# Editing a minibinder against a HicA family toxin

The target is an addiction module toxin of the HicA family, from the Terrabacteria group.

Target sequence: MGDAGGFPSMKATKLRGILKKELGYKVVPKRGKGSHTVYESEEYGRLVWGFHNKRNLAPREVRNVLVRQVGLTIEQAKEVLNVD

Starting binder: SSEAELRAEVARLLALHRRDPEAFFAELIRVARELGEGQRETFFDYLFKELIPDDPALVRQAADIYVDLERENQ

Folding the sequences together gives this model.
Amino acid sequence: MGDAGGFPSMKATKLRGILKKELGYKVVPKRGKGSHTVYESEEYGRLVWGFHNKRNLAPREVRNVLVRQVGLTIEQAKEVLNVD
Amino acid sequence: SSEAELRAEVARLLALHRRDPEAFFAELIRVARELGEGQRETFFDYLFKELIPDDPALVRQAADIYVDLERENQ
Repeated sequence: MGDAGGFPSMKATKLRGILKKELGYKVVPKRGKGSHTVYESEEYGRLVWGFHNKRNLAPREVRNVLVRQVGLTIEQAKEVLNVD
Repeated sequence: SSEAELRAEVARLLALHRRDPEAFFAELIRVARELGEGQRETFFDYLFKELIPDDPALVRQAADIYVDLERENQ
């Protein structure tokens, strides 16, 4: 099926919404200047978000966030993305 | 300049990681503790920018250090 292991592309804002709504991520308040934001989930730990809102994320970028940073298995990540 | 010095520190740490990952973490913690609040923010922004495309798992570990240090000083 999909070449990046069946992961979809999507807008950055959509993936960020999934992180917040499905995985419980909240922003860690930024104190200084910078283009990156740290998110934190009690269940899944921390990740660093560096995508501009207008980005359309490639399948590999979506996979890297969910699998490499969040720590989900590939199957768990695909399950989260297929909610509904 | 402060920004040039911070970028040089990031470059030095990334070179260290390539040859000694354990020493990288020890040195990262030590450097980050010496920085002022605003400089620490900028330092980690530069570090994350370098790591995100190539080593997302290391990004997560660096973020843990960053948050722990920020909360330690609350």

Every structure and change in binding described here is computed, not measured.

## A57->I and Q74->R

The first mutant pairs A57->I with Q74->R, and predicted binding stays about the same. Binder position 57, in helix 4, only grazes the target's R68 as either alanine or isoleucine. At the binder's tail, Q74 brushes the target's R31, while arginine finds no lasting partner. The starting design remains the current lead.

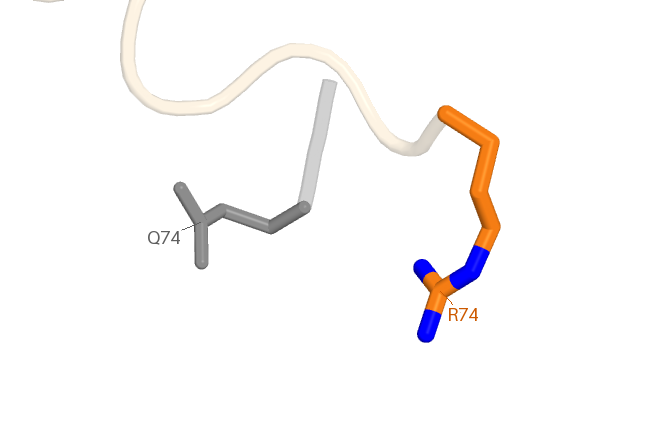
Q74->R with the old binder laid onto the new pose; close-ups show old side chains in gray, new ones in orange and any target residues in blue. Dashes in these pictures mark polar contacts in a single prediction; a bond that most other predictions lack is treated as absent in the text.

## P56->I and A63->Q

With P56->I and A63->Q, the modelled interaction gets much weaker. In the current lead, P56 rests against the target's R68, and A63 lightly touches its R46 and V48. The mutant cannot be placed reliably on the target. Glutamine may be too large for position 63, though either edit could be responsible.

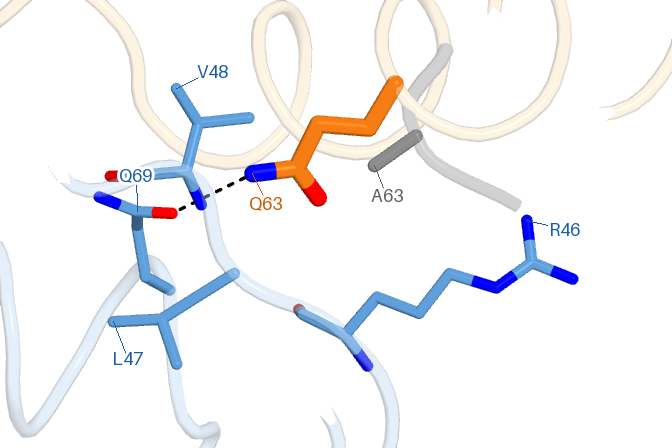
A63->Q beside target residues R46, L47, V48 and Q69.

## R71->K

R71->K leaves predicted binding essentially unchanged. The binder's arginine forms a salt bridge with the target's E40 while sitting near its like-charged R46. Lysine loses the bridge and keeps the unfavorable neighbor, and binder V59 gains contact with target Q69. The bridge appears dispensable here, but the edit is not kept.

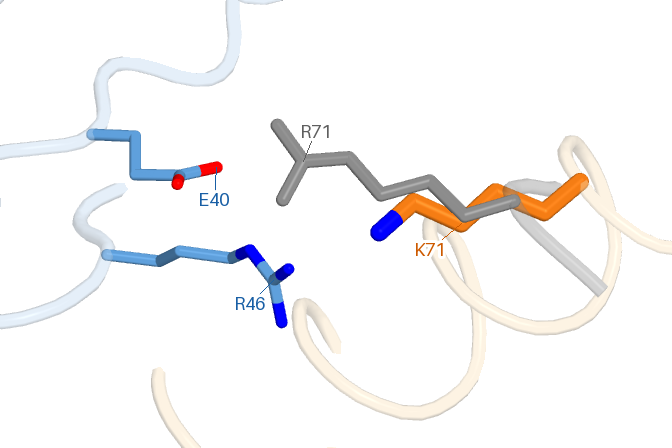
R71->K with the target's E40 and R46.

## R60->E

R60->E is predicted to impair binding severely. The binder's R60, in helix 4, hydrogen bonds to the backbone of target Y44, and with glutamate no dependable bound structure emerges. An acid may be unwelcome near backbone carbonyl oxygens, so the damage need not come from losing the arginine itself.

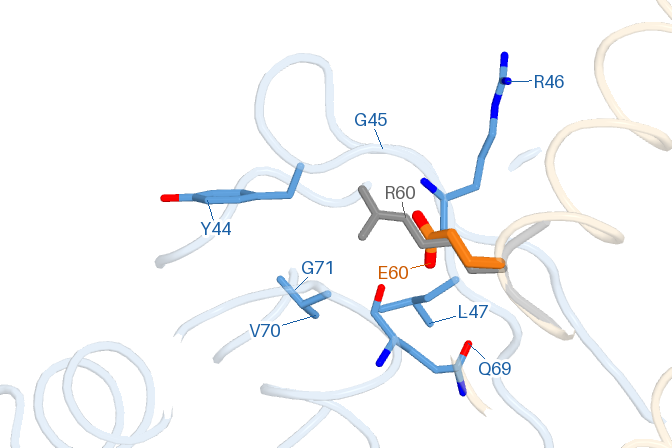
R60->E laid onto the earlier pose, near target Y44, R46, Q69 and V70.

## D45->N and R71->K

Combining D45->N with R71->K weakens the modelled interaction. D45, in binder helix 3, lies against the target's G34 and hydrogen bonds to the backbone of S35 and H36 and to the H36 side chain. The mutant's placement is uncertain. Since R71->K alone is neutral, suspicion falls on asparagine, whose amide swaps an acceptor for a donor that may fit this target loop poorly.

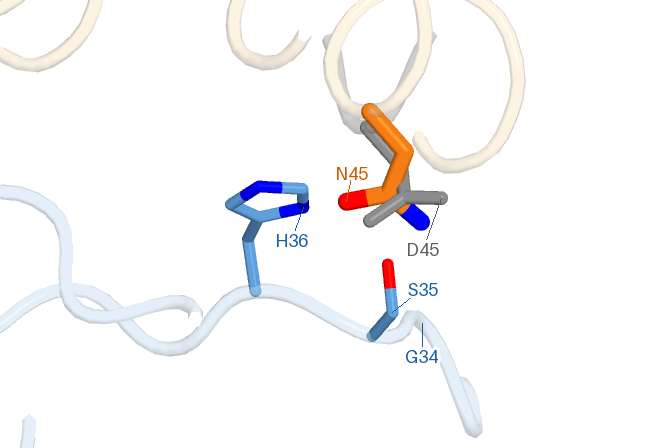
D45->N at the target's G34, S35 and H36.

## E37->K and R71->A

The mutant carrying E37->K and R71->A is predicted to impair binding. It removes the salt bridges from binder E37 to target R31 and from binder R71 to target E40, and yields no trustworthy complex. Giving up both pairings together may be the cost, but their shares cannot be separated.

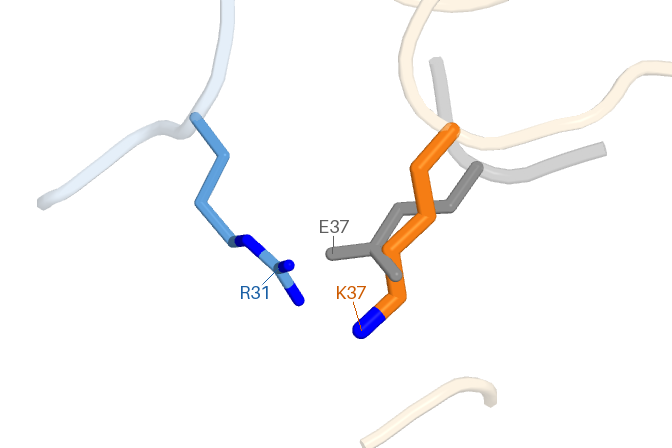
E37->K next to the target's R31.

## E37->R and E41->Q

E37->R with E41->Q makes little difference to the modelled interaction. Binder R37 still lies against target R31, but a salt bridge becomes a meeting of like charges. Binder Q41 keeps the glutamate's contact with target G32, adds K33 and hydrogen bonds to the backbone of both. Gain and loss may cancel.

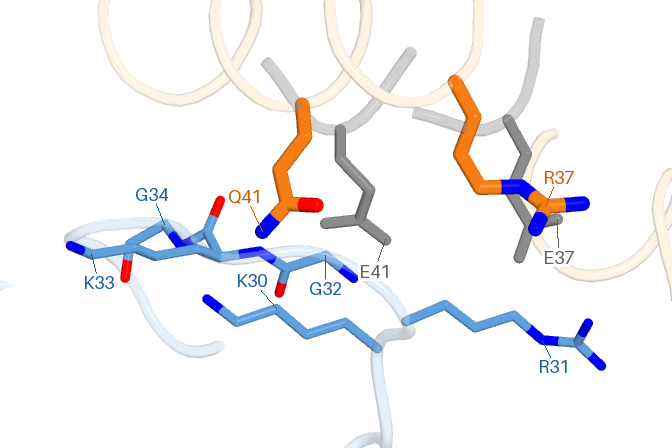
E41->Q and E37->R along target residues K30 to G34.

## E37->N and P56->D

Predicted binding holds steady with E37->N and P56->D. The asparagine replaces the salt bridge to target R31 with a hydrogen bond, while the aspartate loses proline's contact with target R68 despite its complementary charge. Neither original side chain looks essential, and the starting design is still the current lead.

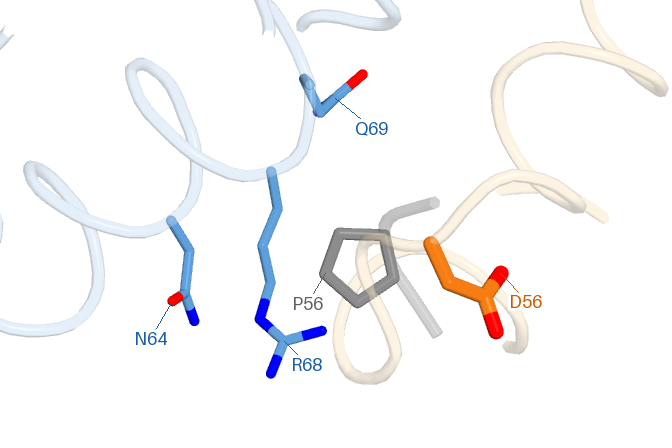
P56->D with target N64, R68 and Q69.

## K49->E and I52->L

With K49->E and I52->L, both in helix 3, the modelled interaction gets much stronger. Binder K49 has no stable partner, whereas E49 just reaches target H36. Leucine sits against target V48, as isoleucine does. Elsewhere, binder F48 gains target V38, and binder V59 gains target Q69.

Removing a positive charge may suit this arginine-rich surface, and leucine may let the helices settle better, but neither effect is isolated. This mutant becomes the current lead.

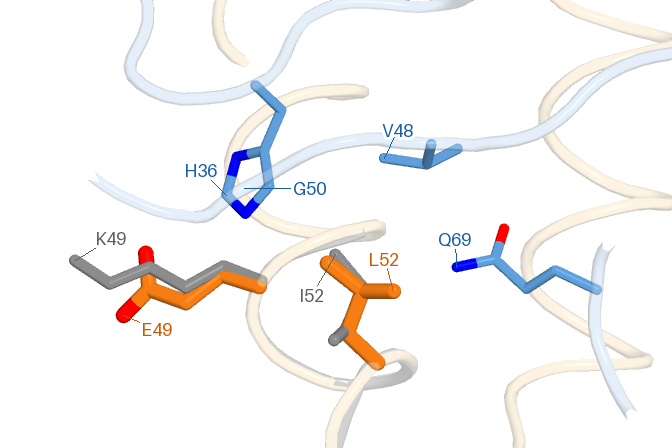
I52->L and K49->E with target H36, V48, G50 and Q69.

## E49->D and L52->P

E49->D plus L52->P is predicted to impair binding. The aspartate makes fuller contact with target H36, but proline gives up leucine's packing against target V48, and binder V59 loses target Q69. Proline tends to disrupt helices, which makes it the likelier cause.

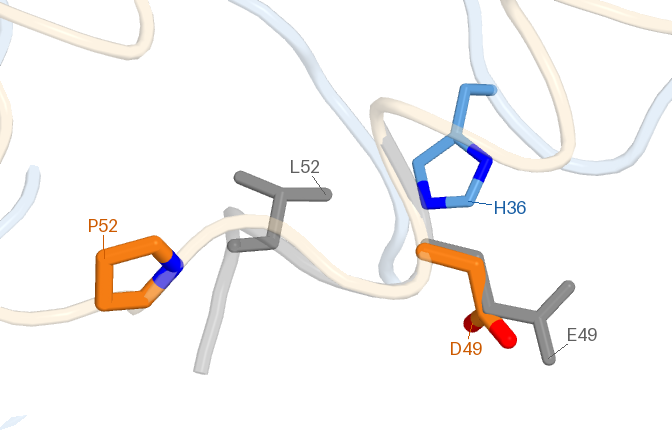
L52->P and E49->D near target H36, with the old binder laid onto the new pose.

## G38->E and E50->A

G38->E and E50->A together are predicted to improve binding. Neither binder position holds a steady contact before or after, so contacts do not explain the gain. Replacing glycine and adding alanine might stabilize helix 3. Both edits join the current lead.

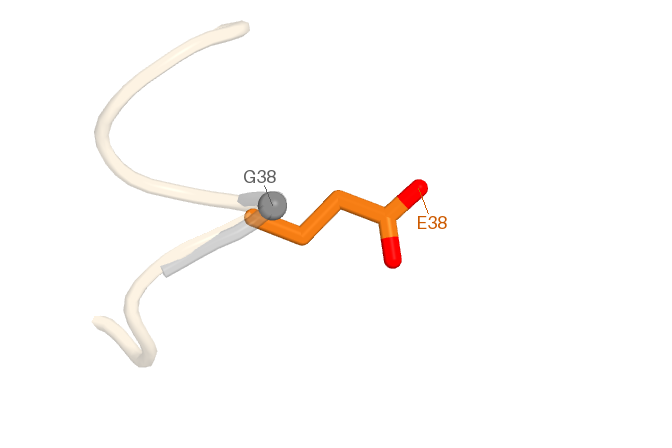
G38->E, with no target residue close enough to draw.

## A63->W

A63->W makes the modelled interaction far weaker. The binder's alanine sits just within reach of target V38, R46 and V48, and with tryptophan there is no convincing bound arrangement. Together with the earlier glutamine mutant, this suggests that light contact here does not mean room for a large side chain.

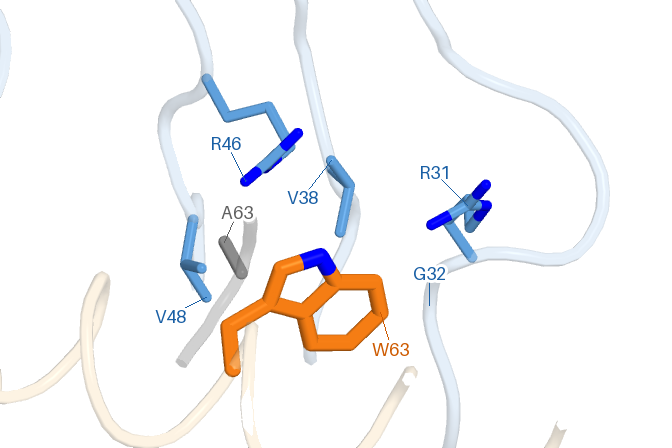
A63->W among target R31, G32, V38, R46 and V48.

## E37->R and D45->M

E37->R with D45->M leaves predicted binding about level. Binder R37 presses against the like-charged target R31. Methionine gives up aspartate's hydrogen bonds but lies against target G34 and H36. Binder E41 picks up target K30 and a hydrogen bond to the R31 backbone, while binder L52 loses target V48.

Packing may stand in for polar contacts at position 45, so a negative charge there does not seem obligatory. Neither edit is kept.

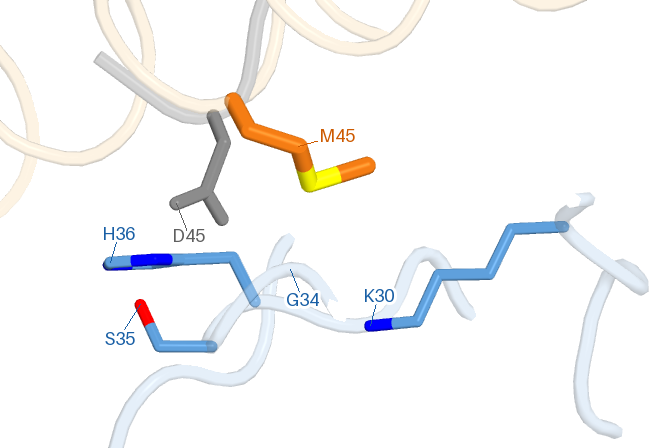
D45->M beside target K30, G34, S35 and H36.

## F48->Y

The modelled interaction weakens with F48->Y. Both rings lie against target H36, V38 and V48, but the surroundings shift. Binder E49 loses target H36, and binder V59 and R60 stop packing against target Q69, although binder E41 gains a hydrogen bond to the target's R31 backbone. The added hydroxyl probably fits poorly on this largely nonpolar patch.

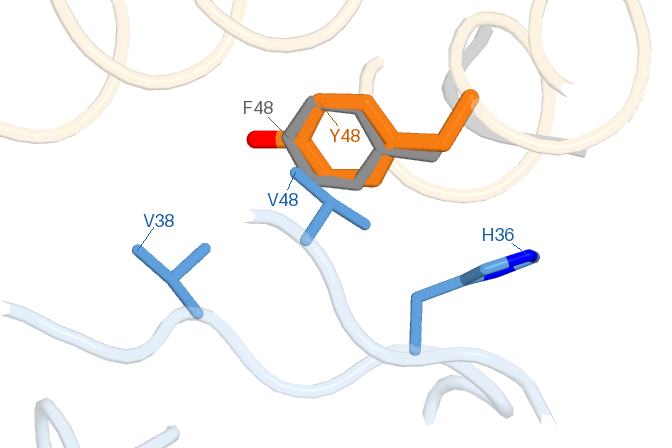
F48->Y against target H36, V38 and V48.

## D64->A and V67->I

D64->A and V67->I are predicted to impair binding greatly. Alanine still touches target R46 but cannot form aspartate's salt bridge. Isoleucine adds target V38 to valine's contacts with V28 and R46. Meanwhile, binder F48, E49 and L52 lose target V38, H36 and V48, respectively. The missing bridge and extra bulk in helix 4 may together unseat helix 3.

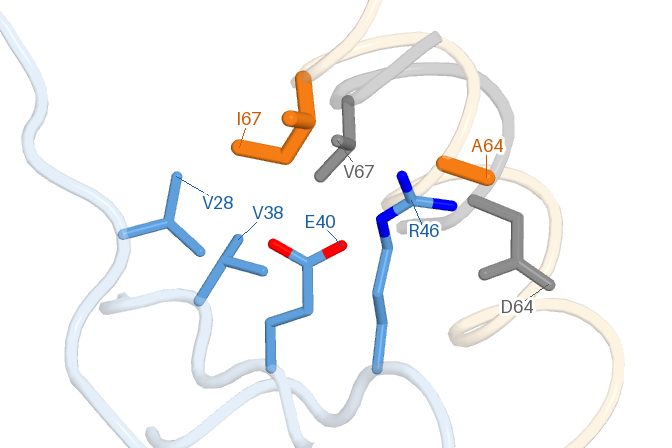
V67->I and D64->A with target V28, V38, E40 and R46.

## E49->K and D64->N

With E49->K and D64->N, the modelled interaction gets much weaker. Lysine abandons glutamate's contact with target H36 and only skims S35. Asparagine reduces the salt bridge with target R46 to a hydrogen bond. Both edits make the binder less negative, which plausibly matters against such a basic surface.

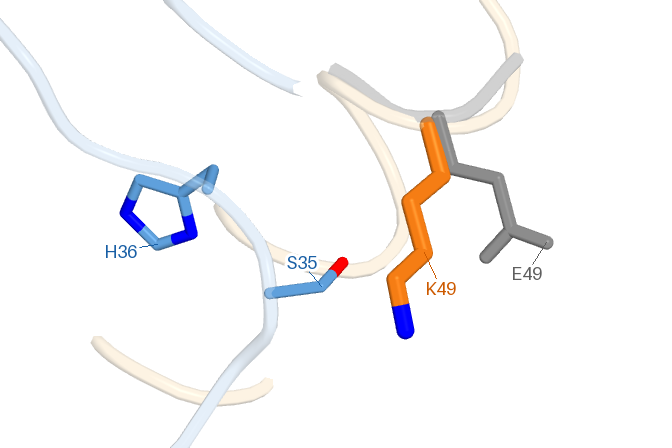
E49->K near target S35 and H36.

## E37->D and V67->I

Pairing E37->D with V67->I is predicted to impair binding, even though both side chains gain contacts. Aspartate forms a salt bridge with target R31, which glutamate only grazes in the current lead, and isoleucine again reaches target V38. As in the other isoleucine 67 mutant, binder L52 loses target V48, hinting that bulk here disturbs packing elsewhere.

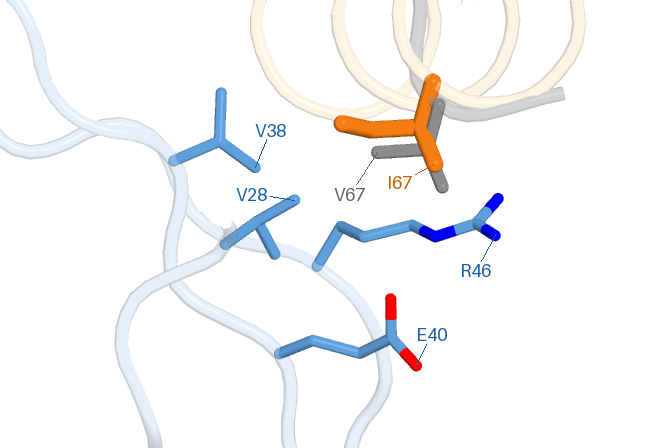
V67->I among target V28, V38, E40 and R46.

## R60->A

R60->A strengthens the modelled interaction. In the current lead, the arginine hydrogen bonds to the backbone of target Y44, Q69 and V70 and rests against Q69. Alanine keeps only that packing, so contacts alone do not explain the gain.

Immobilizing a long, charged side chain may cost more than its bonds return. Alanine would avoid that cost without the negative charge of the glutamate tried earlier. The edit joins the current lead.

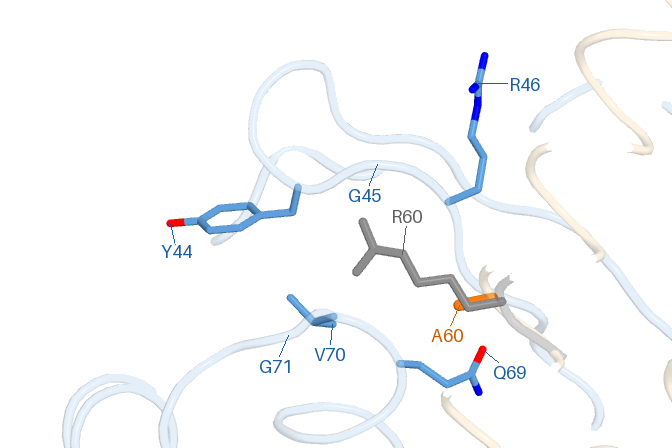
R60->A with target Y44, R46, Q69 and V70.

## D64->P

D64->P is predicted to impair binding sharply. Proline touches target R46 without a salt bridge and probably distorts helix 4. Binder E41, F48 and V59 lose packing against target R31, V38 and Q69, respectively. New contacts from binder D45 to target S35 and binder P56 to target Q69 do not make up for it.

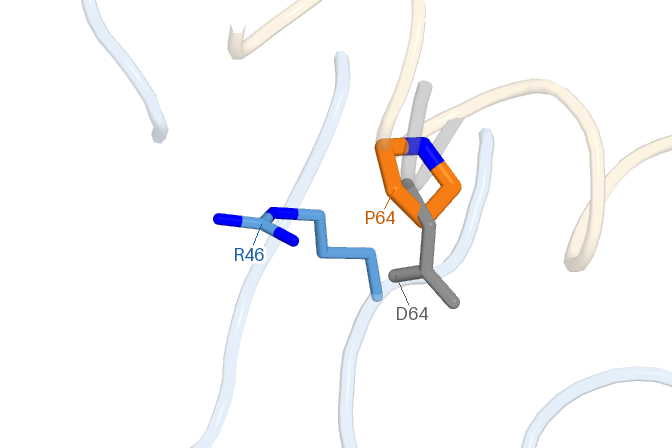
D64->P beside the target's R46.

## The final design

The best design carries G38->E, K49->E, E50->A, I52->L and R60->A, and its modelled interaction is much stronger than that of the starting binder.

Final sequence: SSEAELRAEVARLLALHRRDPEAFFAELIRVARELGEEQRETFFDYLFEALLPDDPALVAQAADIYVDLERENQ

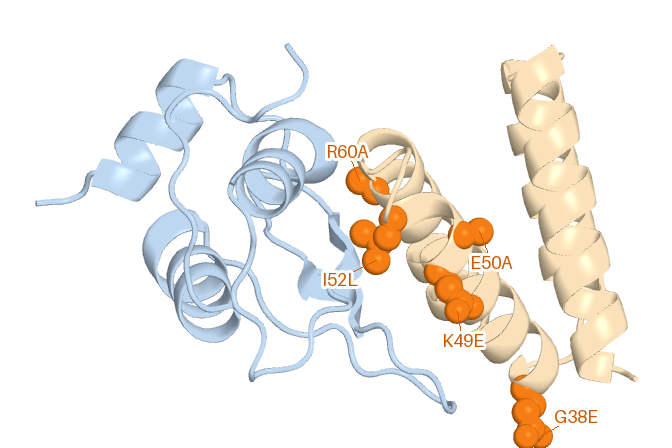
The final complex, with the target pale blue, the binder pale orange and side chains that differ from the start as orange spheres.

## What this target wants

The predictions favor a nonpolar center edged with acids. Binder F48, L52 and V59 cover the target's V48, with F48 also reaching H36 and V38. Phenylalanine is preferred to tyrosine there. In binder helix 4, modest size does best: alanine at 60 and 63, and probably valine at 67.

Around that center, binder D64 and D68 pair with target R46, binder E70 with target R31, and binder D55 with target R68. D64 has the strongest support, since every mutant replacing it is predicted to bind far more weakly. Binder D45 and E49 meet the target loop around H36. Position 45 appears to accept hydrogen bonding by aspartate or packing by methionine, while asparagine fares worse. The salt bridges from binder positions 37 and 71 look more negotiable.

The predictions argue against bulk at binder position 63, glutamate at 60, proline at 64 and probably at 52, and most likely lysine at 49. They also favor preserving the fit of both helices over adding local contacts that loosen it.